The target is an MmcQ/YjbR family DNA-binding protein from Phenylobacterium sp., and the sequence used may be a single domain of it. The site spans several strands, the neighbouring loops and a short stretch of helix. The binder is a helical minibinder of 82 residues. All structures and outcomes here are computed predictions, and none has been tested by experiment.

Target sequence: MTSPPPAAVPQASALRAAIQAMPGAGGSPLALPSARGVTLWKVMGRMFAIQTDAPKNQSVILKCDPHLAEILKQQYAGVGHRSHLDRRFWISVTLDADVPLAETQRLVAHSYDLVRAGLTRKQKAELEALAT

Starting binder sequence: MEELLDELEREAGDGPEAALVSFVAQFAREKIEDYRSARADGDEEEAERHYRDAREKAEKLIRWTARRNPERGAEFRRRLNQ

The predicted pose of the binder on its target:
């Protein structure tokens, strides 16, 4: 038996599950007919991930350290930028492409951590209380 | 400025750039909240940085609006400059 078909879990589903386990993380759909399948993931009201789960666009936009972002764009065809957002700090990751699931999960966690680090002291304290 | 952001989003409607307008508007609102928090803490330098950042995002939205509708863009710019 060389290669039974794996029970593939799409990266979009795995990413959503990982985010839902993060303290204080929550999502809301973007209420536009042309943007069906877009979820805004936030922590304490701050966006850290913009996920598109649509028929021809399975992707996530994430905050990223500028140095790491440049390395990732060179390493993966599936990592780019959105010209409409600050290209230094936000990357686009195409899901179920050349970026492995483990790397995508690390990048989502990286984005969450960056945004969490930028919260006010009051917001951080509220978030710590939730993560008991 | 938040009313202006709401109107800029409505102006984009459900057009080709509506989702992008919503993302940028949400980021601007986050900076307005940061501005308020810094003001409440008495940190005027930080508050000014956040307000400037929010204004820059609003100006980007206005420029995008002006490309599609110059008259509406001019109206929004006048309001931002009040």

The starting binder presents mainly its second helix. Its Phe23 and Phe27 rest on a hydrophobic surface that includes the target's Leu30, Leu40, Met47, Ile50, Leu85 and Trp90. To one side lie the target's Pro33 and His84, and to the other its Arg46. Substitutions always refer to the binder, and each variant is compared with the parent sequence, meaning the best design up to that point.

The first variant is L20Y + V24S, both in the second helix. Leu20 lies against the target's His84, while Val24 only grazes His84 and Leu85. With this pair, predicted binding holds steady. Tyr20 keeps the His84 contact and hydrogen-bonds to the target's Arg82, and Ser24 remains peripheral. However, the binder's Phe23 loses the target's Val38 and Leu40, and its Trp64 loses His84, so gains and losses may cancel. The parent sequence stays.

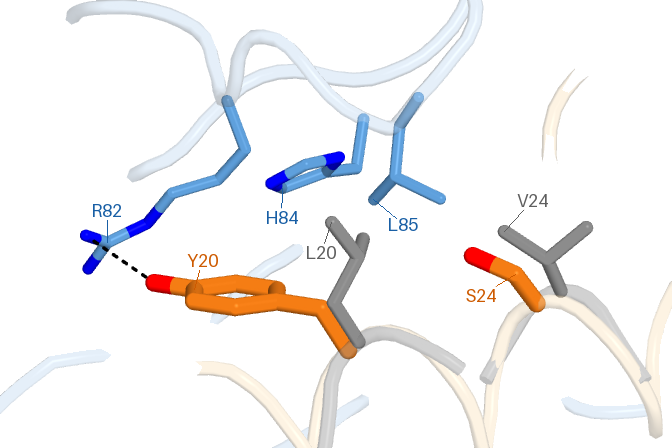
L20Y + V24S near the target's Arg82, His84 and Leu85, with old side chains in gray, new ones in orange and target residues in blue. These views use one predicted model apiece and draw its polar contacts as dashes; the discussion ignores those that don't recur across predictions.

L20D + W64M replaces residues in the second and third helices that both contact the target's His84. The pair greatly enhances predicted affinity for the target. Asp20 forms a salt bridge with the target's Arg82, and both new residues still touch His84. The binder's Lys60 now reaches His84 too, and its Ala18 meets the target's Leu32. A carboxylate suits the nearby arginine, and a flexible methionine may let the helices settle more closely than tryptophan does, but neither substitution can be credited alone. This variant becomes the parent sequence.

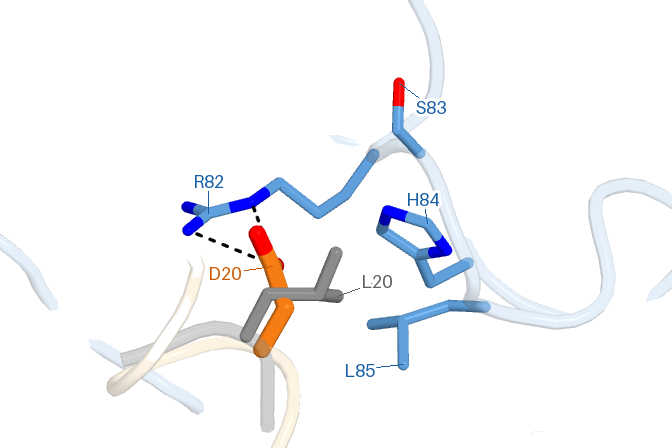
L20D beside the target's Arg82, Ser83, His84 and Leu85.

In A19V + Q26L, Ala19 starts out only brushing the target's Leu30, Leu32, Ala35 and Arg82. Gln26 lies on the target's Met47 and hydrogen-bonds to the backbone of Gly45. Upon these substitutions, the complex is predicted to form much less readily. Val19 contacts Ala35, and Leu26 contacts Met47 and the target's Leu40, which the binder's Phe23 gives up. Leucine cannot make the bond to Gly45, and valine may crowd a close approach. Either could outweigh the contacts gained elsewhere, and both are dropped.

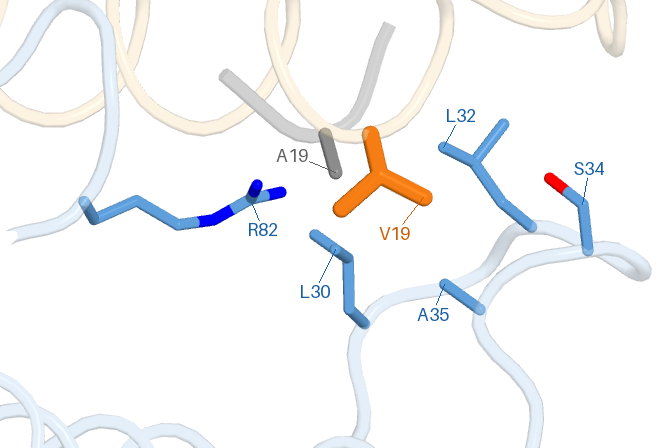
A19V among the target's Leu30, Leu32, Ser34, Ala35 and Arg82.

S22V changes a second-helix serine that, in the current parent sequence, makes only glancing contact with the target's Leu30. With S22V, modelled binding improves. Val22 sits firmly against Leu30, although the binder's Phe23 loses the target's Val38. A small hydrophobic side chain probably covers the leucine better than a hydroxyl does. Val22 joins Asp20 and Met64 in the parent sequence.

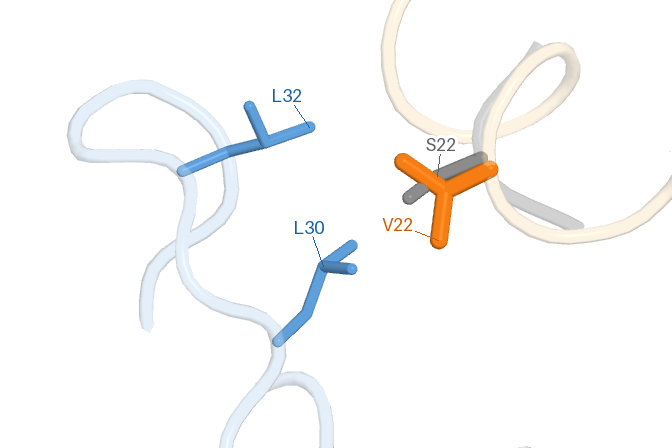
S22V next to the target's Leu30 and Leu32.

E30A shortens the binder's Glu30, which lies along the target's Arg46 and hydrogen-bonds to the backbone of Met47. The substitution reduces predicted affinity. Ala30 still touches Arg46 but cannot bond to Met47, and the binder's Gln26 switches its hydrogen bond from the target's Gly45 to Lys42. Losing both a backbone anchor and a negative charge beside the arginine is the likely cost. Glu30 is retained.

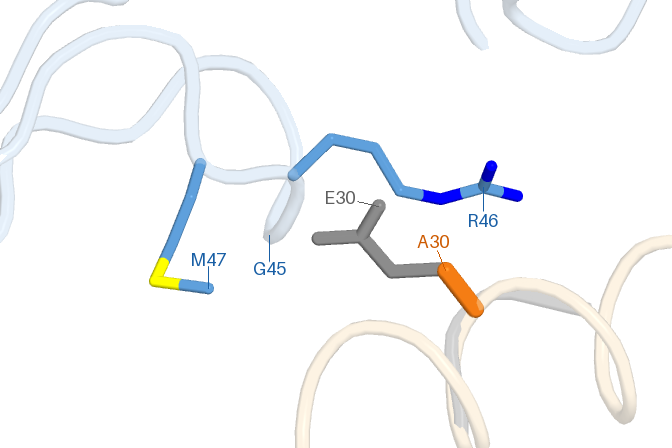
E30A with the target's Gly45, Arg46 and Met47.

E30K puts lysine in place of the same glutamate, the partner of the target's Arg46 and Met47. Upon E30K, the complex is expected to form far less readily. The prediction settles on no reliable binding arrangement, so new contacts cannot be assigned. Repulsion from Arg46 is a plausible cause, along with the loss of a hydrogen-bond acceptor. The variant is set aside.

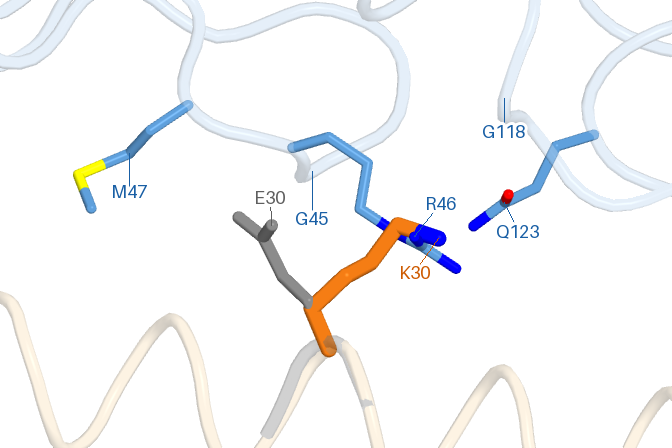
E30K, laid onto the pose of the parent sequence, near the target's Gly45, Arg46, Met47, Gly118 and Gln123.

D41E lengthens an acid at the far end of the second helix, where Asp41 forms a salt bridge with the target's Arg121. With D41E, computed binding is essentially unchanged. Glu41 makes the same bridge, presumably because the flexible arginine accommodates either length. The parent sequence keeps Asp41.

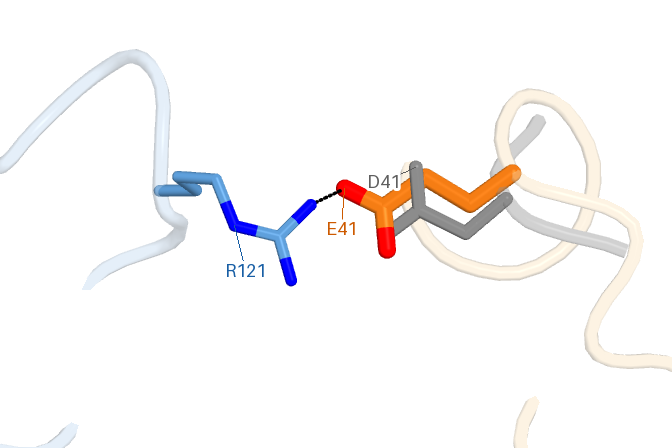
D41E facing the target's Arg121.

A18Y + V22L enlarges two residues early in the second helix, where Ala18 contacts the target's Leu32 and Val22 its Leu30. The pair sharply reduces predicted affinity. Both contacts survive, and Tyr18 adds the target's Ala35. Elsewhere, though, the binder's Glu17 loses its hydrogen bond to the target's His84, Phe23 leaves the target's Leu30, and Ser37 leaves the target's Thr120. Such scattered losses suggest that added bulk at one or both positions disturbs the seating of the whole helix. Neither is kept.

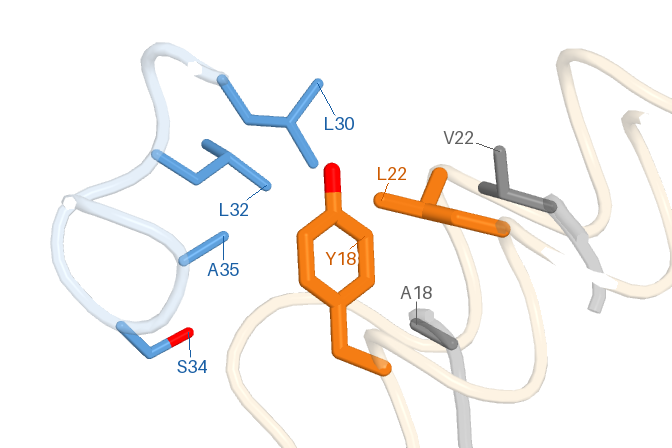
A18Y + V22L against the target's Leu30, Leu32, Ser34 and Ala35.

D41F places an aromatic ring where Asp41 pairs with the target's Arg121. Upon D41F, the modelled complex forms about as readily as before. Phe41 rests against the arginine in place of the salt bridge. Either that contact compensates or, as the glutamate result also allows, this edge position contributes little. The parent sequence is unchanged.

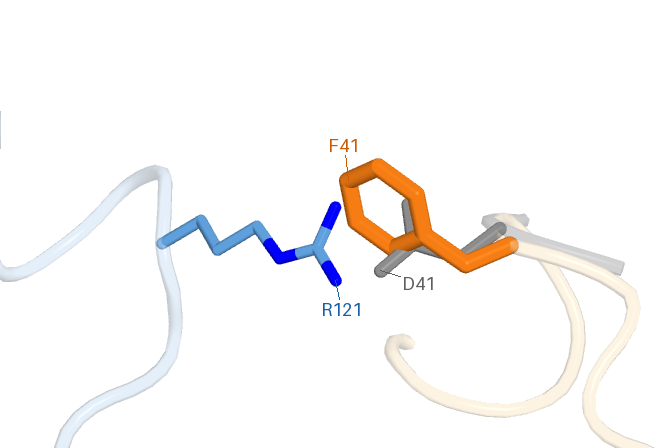
D41F alongside the target's Arg121.

E30R returns to the glutamate that touches the target's Arg46 and bonds to the Met47 backbone. With E30R, predicted binding weakens severely. As with lysine, no dependable pose emerges. Two different basic residues giving the same result supports the inference that positive charge is unwelcome beside Arg46. Glu30 stays.

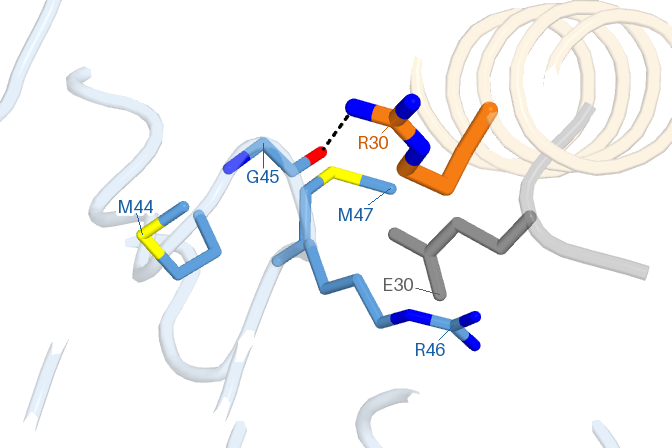
E30R near the target's Met44, Gly45, Arg46 and Met47.

F23Y + E33D alters two parts of the second helix. Phe23 contacts the target's Leu30, Leu40 and Ile50, while Glu33 forms a salt bridge with the target's Arg46 and a hydrogen bond with Gln123. Together the substitutions lower expected affinity. Tyr23 leaves Leu30, reaches the target's Met47, Ile61, His84 and Leu85, and bonds to the His84 backbone. Asp33 scarcely reaches Arg46, and the binder's Asp20 and Glu17 lose their bonds to the target's Arg82 and His84. The hydroxyl may pull the ring out of place, or the shorter acid may be responsible. Despite tyrosine's wider contacts, the pair is not adopted.

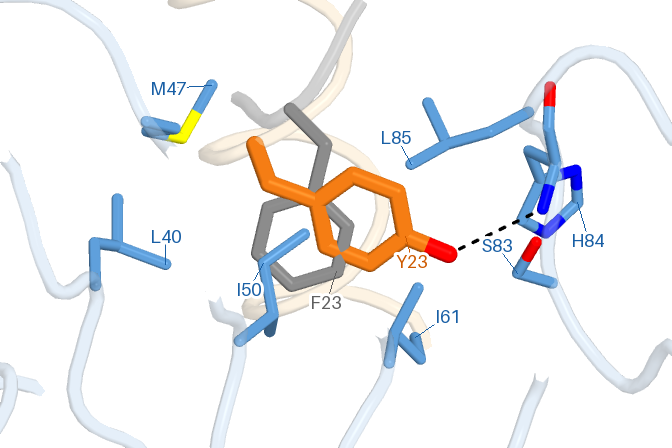
F23Y amid the target's Leu40, Met47, Ile50, Ile61, Ser83, His84 and Leu85.

D14V + A18K involves the loop before the second helix. There Asp14 lies against the target's Pro33 and Ser34 and hydrogen-bonds to the serine's side chain and backbone, while nearby Ala18 touches the target's Leu32. Upon this change, the complex is predicted to form less readily. Val14 holds no lasting contact, and Lys18 only skims the target's Arg36 and Val38. The binder shifts, with Val22 moving onto the target's Val38, Leu40 and Ile50 as Phe23 and Phe27 lose part of their packing. The missing hydrogen bonds, the long charged lysine or both may unseat this end. The parent sequence stands.

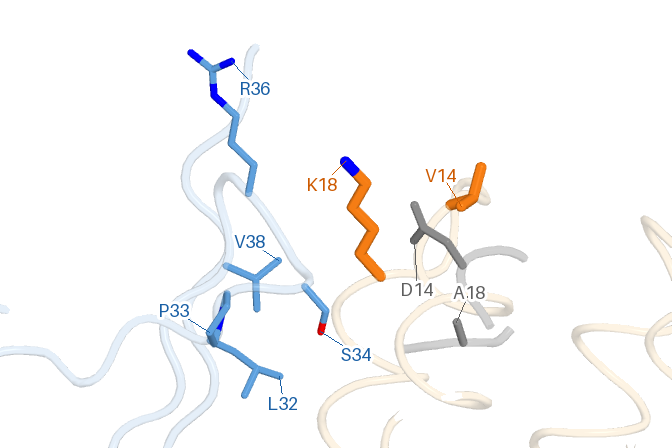
D14V + A18K by the target's Leu32, Pro33, Ser34, Arg36 and Val38.

Q26H replaces the glutamine that rests on the target's Met47 and bonds to the Gly45 backbone. With Q26H, predicted binding stays about the same. His26 preserves both interactions and also touches the target's Lys42. A hydrogen-bond donor of similar reach appears sufficient, consistent with the poorer variant containing Leu26. Gln26 remains.

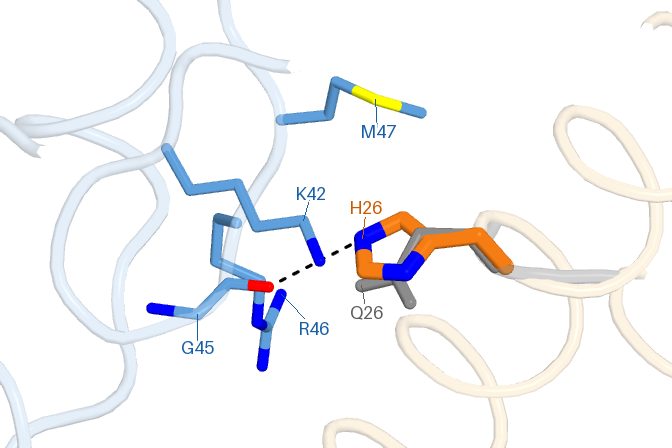
Q26H with the target's Lys42, Gly45, Arg46 and Met47.

D14N removes the charge from the loop aspartate that engages the target's Pro33 and Ser34. The substitution is neutral with respect to predicted affinity. Asn14 keeps the Pro33 contact and the hydrogen bonds to Ser34, and the binder's Phe23 regains the target's Val38. Hydrogen bonding thus seems to matter more here than charge. Asp14 stays in the parent sequence.

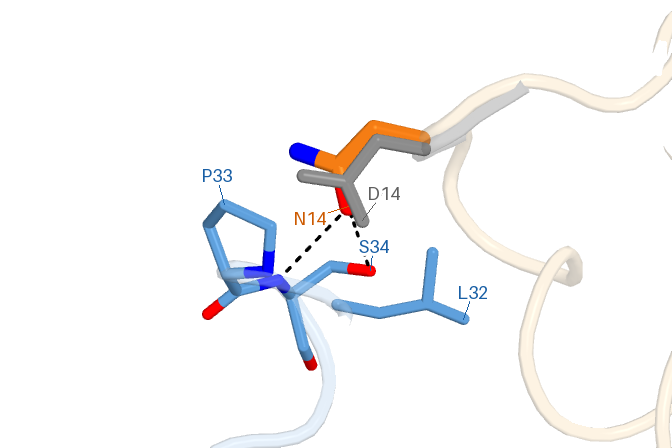
D14N beside the target's Leu32, Pro33 and Ser34.

E30Q + M64T changes Glu30, at the target's Arg46 and Met47, together with Met64, which lies on the target's His84. Upon these substitutions, the computed complex forms much less readily. Gln30 retains the glutamate's contacts, but Thr64 hardly reaches His84, and the binder's Gln26 again trades the target's Gly45 for Lys42. A need for negative charge at position 30 would fit every replacement tried there, although the shortened side chain at 64 could account for some or all of this loss. Both are discarded.

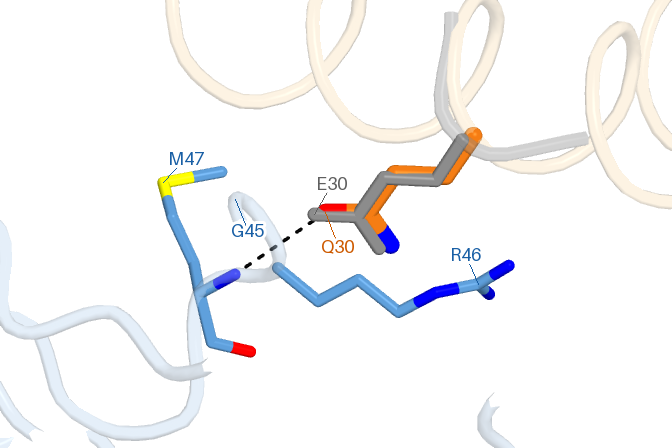
E30Q next to the target's Gly45, Arg46 and Met47.

E33R reverses the charge of the binder residue that bonds to the target's Arg46 and Gln123. With E33R, modelled binding weakens. Arg33 bonds to the target's Gly45 backbone instead, and farther along the helix Ser37 and Asp41 lose the target's Thr120 and Arg121. As with Asp33, the bridge to Arg46 is gone, suggesting that this position needs both the charge and the reach of glutamate. Glu33 is kept.

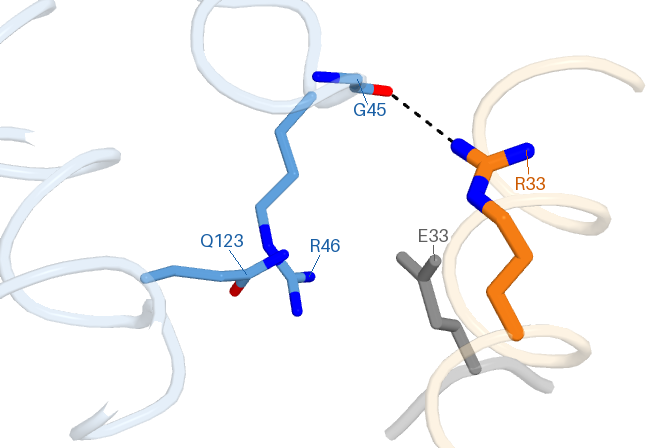
E33R near the target's Gly45, Arg46 and Gln123.

D14N + F27Q combines the loop substitution at the target's Pro33 and Ser34 with replacement of Phe27, which contacts the target's Met47, Leu85 and Trp90. The pair greatly reduces predicted affinity. Gln27 makes only faint contact with Met47, and the binder moves. Asn14 bonds to the backbone of the target's Pro33, Ser34 and Arg36, while Phe23 loses the target's Leu30 and Leu40 and Glu33 loses its salt bridge. Since D14N alone is neutral, F27Q is the probable cause, as a polar amide is a poor replacement for a ring on this hydrophobic surface. The variant is not carried forward.

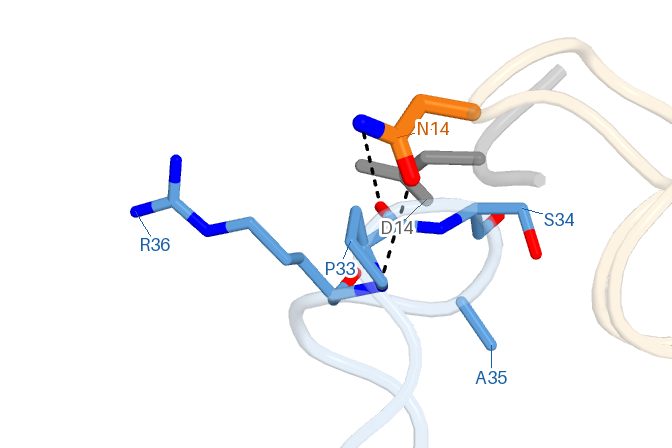
D14N with the target's Pro33, Ser34, Ala35 and Arg36, showing the earlier binder laid onto the new pose.

D34E lengthens the binder's Asp34, which forms a salt bridge with the target's Arg46. Upon D34E, the complex is expected to form less readily. Glu34 keeps that bridge, but the neighbouring Glu33 loses its bonds to the target's Arg46 and Gln123. The longer acid apparently competes with its neighbour, whereas aspartate lets both share the arginine. Asp34 is retained.

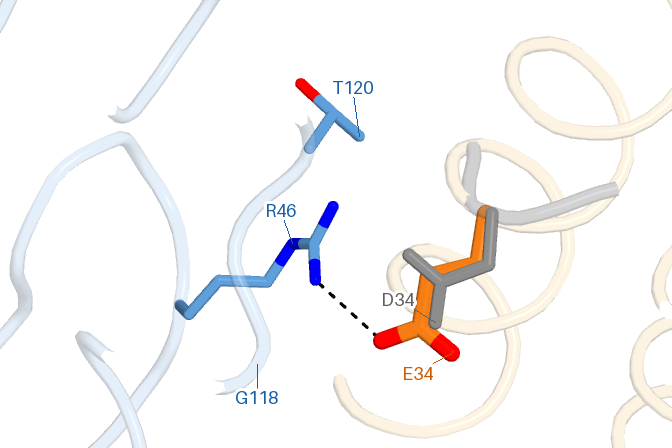
D34E with the target's Arg46, Gly118 and Thr120.

The best design overall carries L20D + S22V + W64M. It is predicted to bind far better than the starting binder, and its interface is modelled with confidence.

Final binder sequence: MEELLDELEREAGDGPEAADVVFVAQFAREKIEDYRSARADGDEEEAERHYRDAREKAEKLIRMTARRNPERGAEFRRRLNQ

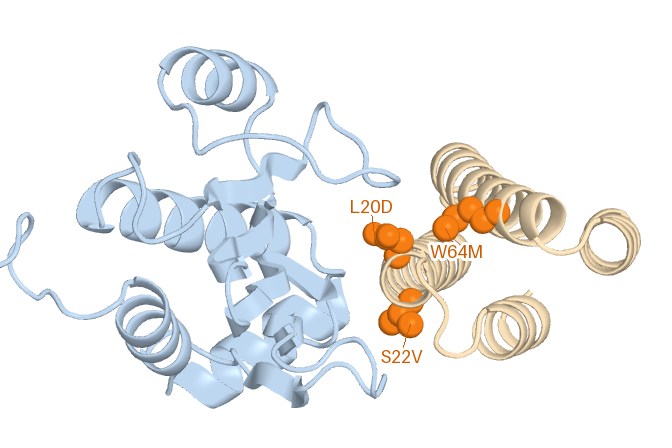
The whole final complex, with the target in pale blue, the binder in pale orange and the side chains that differ from the start as orange spheres.

For this target, the predictions favor a helix with a hydrophobic centre and acidic flanks. Binder Phe23 and Phe27 cover the target's surface from Leu30 and Leu40 to Leu85 and Trp90, and a compact valine at 22 adds to the cover on Leu30. Binder Glu30, Glu33 and Asp34 surround the target's Arg46, where side-chain length appears to matter as well as charge. On the other flank, the favored combination is binder Asp20 at the target's Arg82 with Met64 on His84. Binder positions 14 and 26 suit polar residues that can bond to the target's Ser34 and Gly45 respectively, while position 41 is tolerant.

The predictions disfavor positive charge at binder positions 30 and 33, removal of the acid at 30, a longer acid at 34 and a polar residue at 27. Extra bulk at 18, 19 or 22 also looks risky, though it was tried only in paired substitutions. New contacts seem to offer little when they displace those that already seat the helix.